User: A methionine sits among the acidic side chains of a helix in my target, the GYD domain-containing protein from Amycolatopsis. The binder is a nanobody, and both chains are numbered sequentially.

Target: MPTYRVLVRGKFDRPTEAVRAKLLANAGAADLVFSETGALAYSRHLGGFSYRVVVEVEAGEDATQRAHDQAELMAMELLEREGYPYRDLTVSSTCMDDVKVNRR

Starting nanobody: DVQLVESGGGLVQPGGSLRLSCAASGDISSIALMGWYRQAPGKQRELVATIFKQSGTNYADSVKGRFTISRDNAKNTVYLQMNSLRPEDTAVYYCNARRRTRSGRFPPYWGQGTLVTVSS

Reply: Every structure and binding effect here is computed; none of these binders has been made or tested.

User: Does the swap R102I, in CDR3, make the binder stickier?

Reply: No, it is predicted to be less sticky. R102 lies against target E72 and L89, forming a salt bridge with E72. Isoleucine cannot pair with that charge, which may be why the variant has no reliable pose.

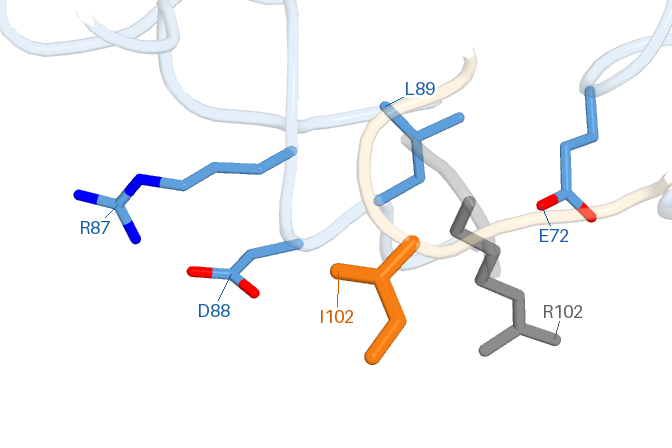
R102I near target E72 and L89, with the old side chain gray, the new one orange and target residues blue. Here and below, any dashes link polar atoms that lie close in one sampled model; the description keeps to bonds found in a majority of the models.

User: Do F52Y and S55F, in CDR2, retain, exceed or fall short of the parent sequence's binding?

Reply: They roughly retain it in the prediction, so the parent sequence stays. F52 rests on target D69, while S55 touches target Q65 and hydrogen-bonds to D69. Phenylalanine lacks serine's hydroxyl, but the variant's placement is too uncertain to interpret.

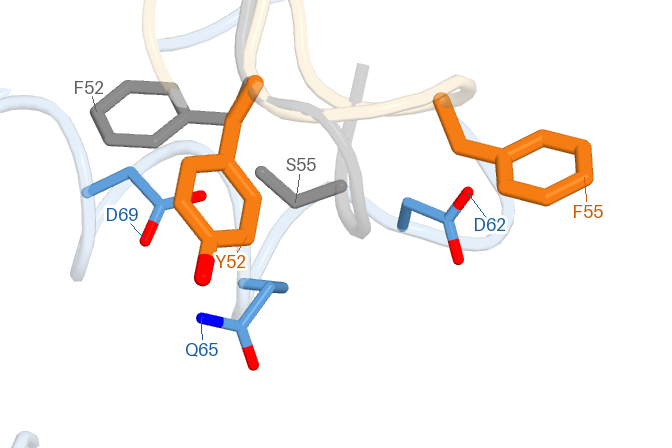
F52Y and S55F laid onto the earlier pose, near target Q65 and D69.

User: What does S103A, in CDR3, do to affinity?

Reply: It lowers predicted affinity. S103 only grazes target Y86 and R87, and the variant has no dependable pose, so the contacts leave this unexplained.

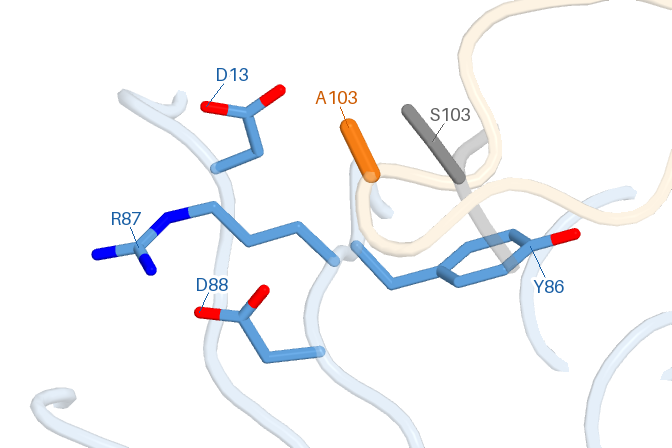
S103A laid onto the earlier pose, near target Y86 and R87.

User: Is Q54S with P107Y a downgrade?

Reply: No, a predicted upgrade, and both swaps carry forward. Neither old residue holds a steady contact, nor does Y107. The pose shifts, and S54 replaces S55 in hydrogen-bonding to target D69, while binder L33 and F52 reach target M76 and L73. Neither swap can claim the gain alone.

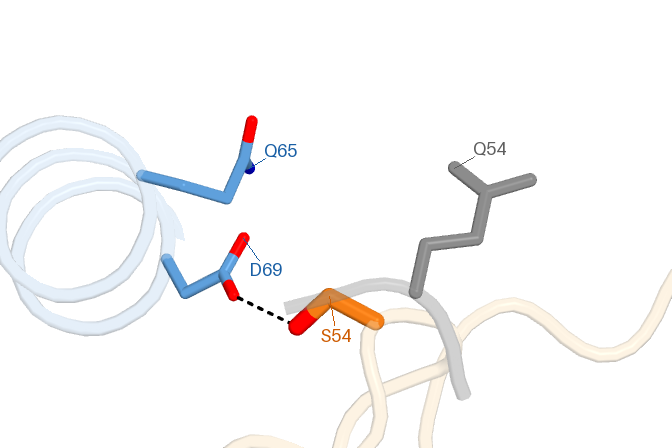
Q54S near target Q65 and D69.

User: Does P108S, in CDR3, make it stickier?

Reply: Yes, stickier in the model, and it joins the parent sequence. Proline presses against target E80, whereas serine just brushes it. A small polar residue may suit that acidic neighbour better, though no new bond appears.

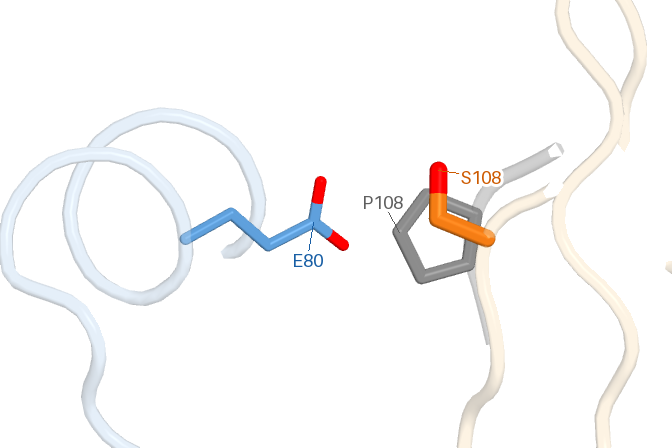
P108S beside target E80.

User: How does binding with G56T and F106G compare?

Reply: It is predicted to fall short. Unlike glycine, T56 touches target Q65 and R66 and hydrogen-bonds to D69. However, removing the F106 ring forfeits packing on target M76, Y86 and L89. Binder G104 also loses its backbone bond to target D88, and R105 its salt bridge to target D13, suggesting a loosened CDR3.

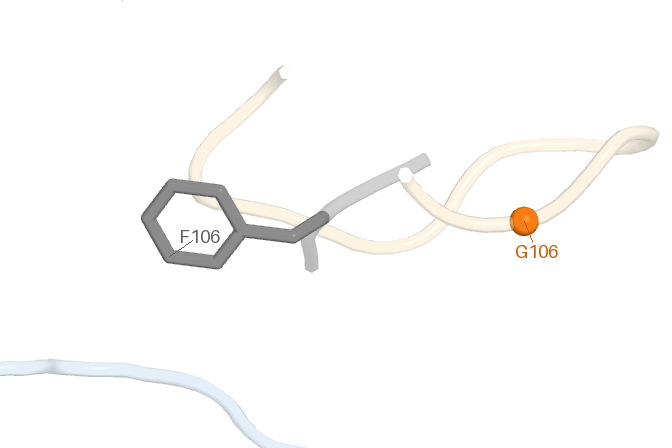
F106G, with the old binder laid onto the new pose.

User: What do F52W and G104L do to affinity?

Reply: They lower it sharply in the prediction. The pose shifts, the larger ring at 52 trades target L73 for E72, and S54 lets go of target D69. L104 lacks glycine's backbone bond to target D88. Either bulky replacement could be responsible.

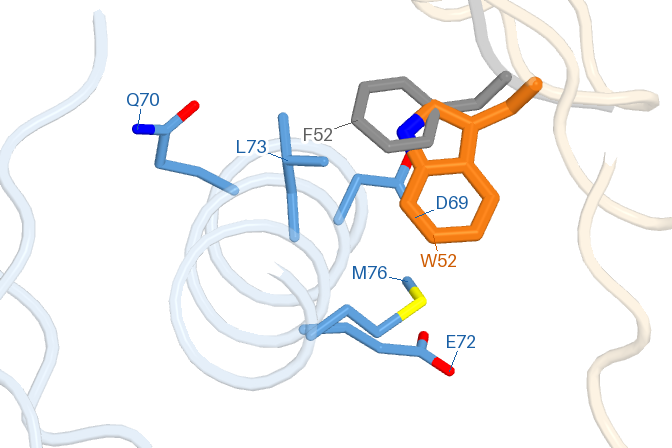
F52W near target D69, E72 and L73.

User: Would combining G56T, S103A and F106G be a downgrade?

Reply: Yes, a large predicted downgrade. T56 again bonds to target D69, but the pose moves and neither A103 nor G106 keeps a steady contact. CDR3 loses its links to target D13, R87 and D88, which probably outweighs that bond.

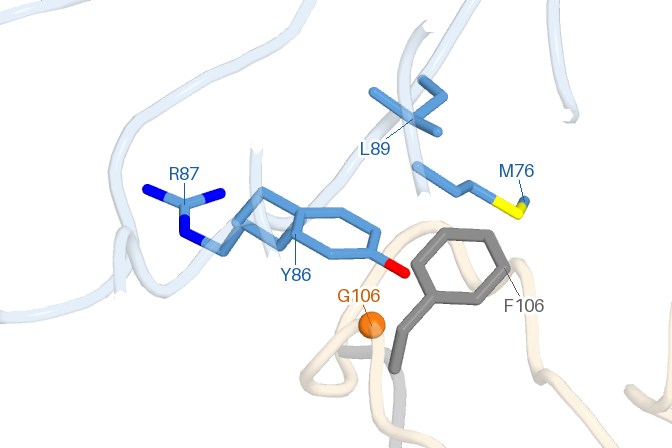
F106G near target M76, Y86 and L89.

User: Is the binder stickier with F52L?

Reply: No, it is predicted to be far less sticky, with no trustworthy pose. F52 spans target D69 and L73, and leucine may be a poor substitute for its broad, flat ring.

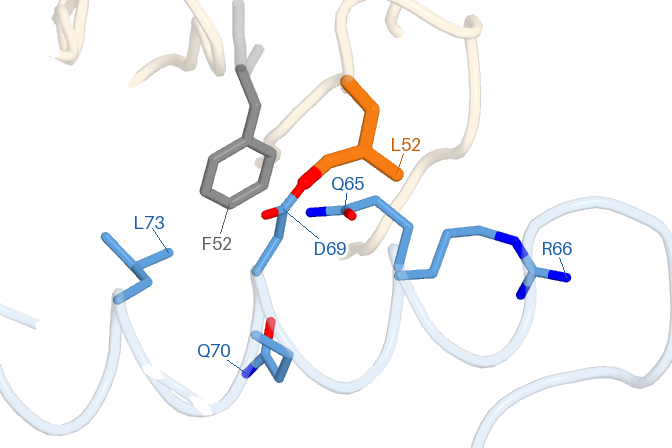
F52L near target D69 and L73.

User: Where do A32I, N58I and S103A leave binding relative to the parent sequence?

Reply: They exceed it in the prediction, and all three are kept. In CDR1, I32 lightly touches target M76, which alanine does not steadily reach. In CDR2, I58 packs against target D69 and Q70, where asparagine only skims Q70. A103 gains a backbone hydrogen bond to target R87. These may offset lost contacts at binder L33, F52 and S54, but the credit cannot be divided.

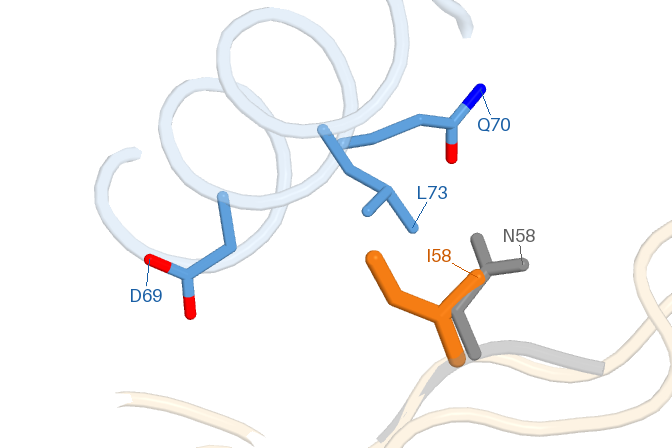
N58I near target D69 and Q70.

User: How do L33Y and R98K affect affinity?

Reply: Predicted affinity drops steeply. Y33 turns leucine's faint contacts into packing on target M76 and a hydrogen bond to E72. K98, like arginine, forms a salt bridge with target E80, though it trades packing there for L73. Binder I58 slips off target D69, but these contacts hardly explain so large a drop.

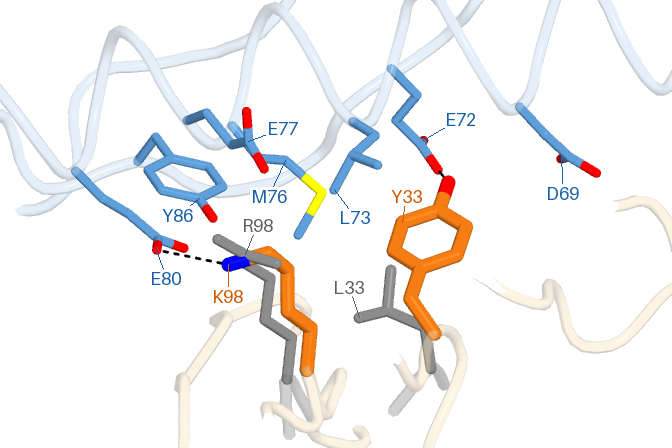
L33Y and R98K near target E72, M76 and E80.

User: Is G56T alone a downgrade?

Reply: No, essentially a lateral move in the model, so it is not kept. Threonine adds packing on target R66 and D69 and a hydrogen bond to D69. S54 also regains its bond to D69, while I58 loses contact there, so gains and losses may cancel.

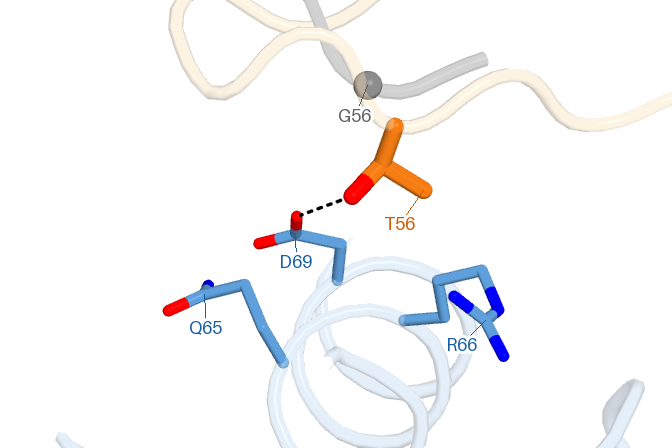
G56T near target R66 and D69.

User: Do F52Y and I58T make it stickier?

Reply: No, much less sticky by prediction, and the pose is uncertain. F52 and I58 both lean on target D69, with I58 also covering Q70. Adding hydroxyls may spoil this nonpolar packing, though neither swap is isolated.

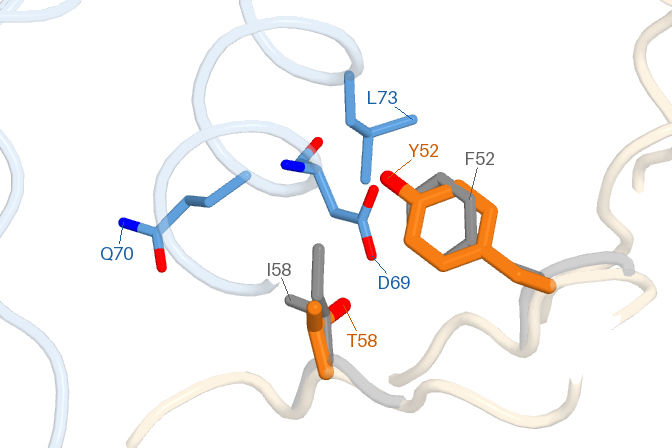
F52Y and I58T laid onto the earlier pose, near target D69 and Q70.

User: Do I58D and F106A retain, exceed or fall short of the current binding?

Reply: They fall far short in the prediction. D58 scarcely reaches target Q70 and brings negative charge toward D69, a plausible source of repulsion. A106 still touches target Y86 but loses phenylalanine's backbone bond to it and its packing on M76, R87 and L89.

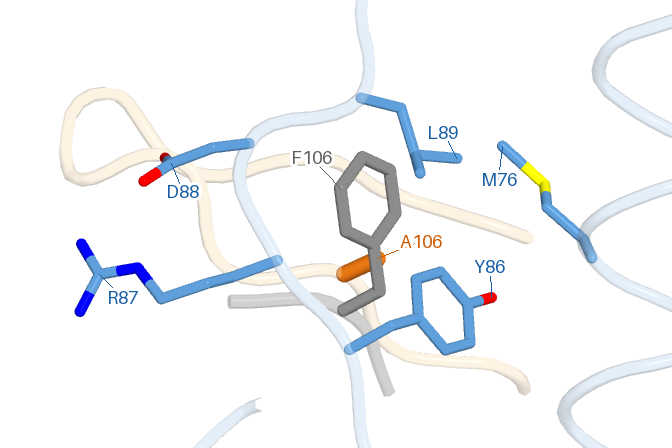
F106A near target M76, Y86, R87 and L89.

User: What do G56T and F106G do to affinity in this parent sequence?

Reply: They raise predicted affinity, and both carry forward. T56 bonds to target D69, and G106 gives up the ring's packing while keeping the backbone bond to target Y86. Binder I32 settles on target M76, and R100 gains a salt bridge to target E72.

Since G56T alone is neutral, the gain appears to need F106G. The pair fares poorly earlier, even with S103A, so I32, I58 or both probably make the difference.

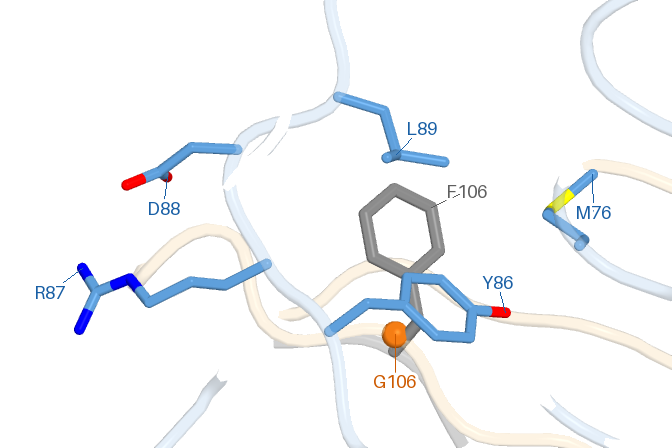
F106G near target M76 and Y86.

User: Are F52I, T56H and R105P together a downgrade?

Reply: Yes, a steep predicted downgrade. I52 still touches target D69 and H56 still bonds to it. Proline, however, removes R105's salt bridge to target D13, although it also relieves a close like charge with target R14. Binder I32 and S54 lose their contacts too, so no single cause is established.

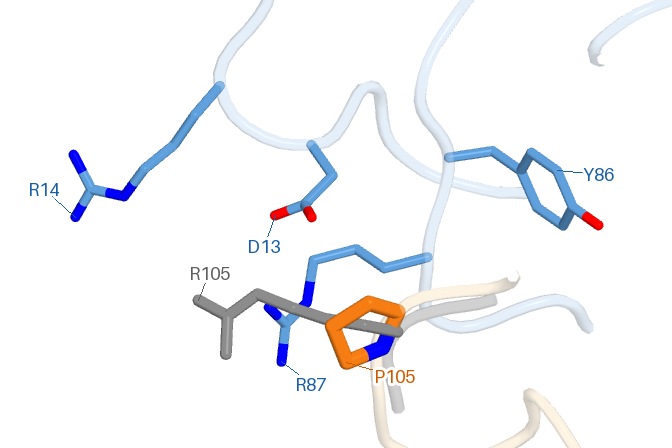
R105P near target D13, R14 and R87.

User: Does A103H make it stickier?

Reply: No, it is predicted to be about equally sticky, and alanine stays. Both residues merely graze target D88, so the extra bulk seems to find little to grip.

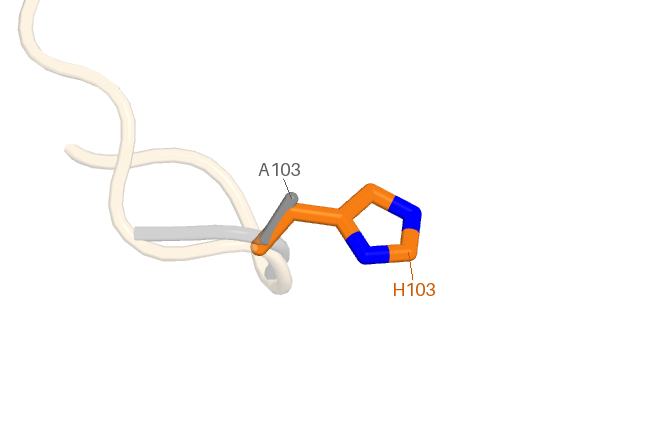
Close-up of A103H.

User: Which design is best overall?

Reply: The one carrying A32I, Q54S, G56T, N58I, S103A, F106G, P107Y and P108S. It is predicted to bind far better than the start, with a confidently modelled interface.

Final nanobody: DVQLVESGGGLVQPGGSLRLSCAASGDISSIILMGWYRQAPGKQRELVATIFKSSTTIYADSVKGRFTISRDNAKNTVYLQMNSLRPEDTAVYYCNARRRTRAGRGYSYWGQGTLVTVSS

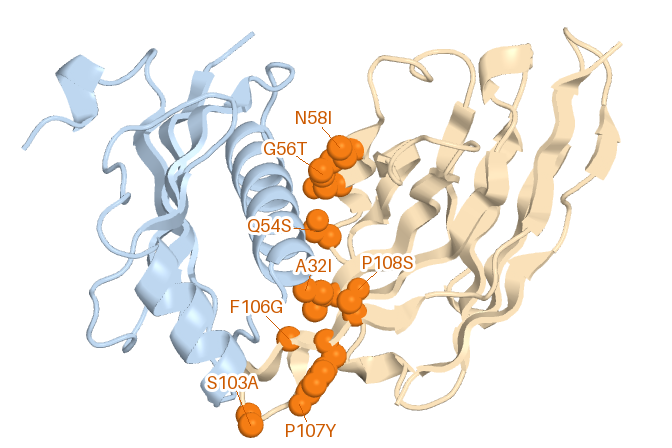
The final complex, with the target pale blue, the binder pale orange and side chains that differ from the start as orange spheres.

User: What does this target want from a binder?

Reply: Along the target's helix, the predictions favor small hydroxyl side chains and positive charges facing the acids: binder S54 and T56 at D69, R100 at E72, and R98 and S108 at E80. Framework Y37 bonds to target E77, though no step varies it. Packing comes from binder I32 on M76, T50 on L73, F52 on D69 and I58 on Q70.

At the target's loops, they favor backbone bonds from binder G104 and G106 to D88 and Y86, with R105 pairing with D13. Glycine at 106 is favored only once the isoleucines are present.

The predictions argue against replacing F52, especially with leucine. With less certainty, because these swaps come in combinations, they also disfavor polar or acidic residues at binder position 58, bulk at 104, proline at 105, and L33Y with R98K.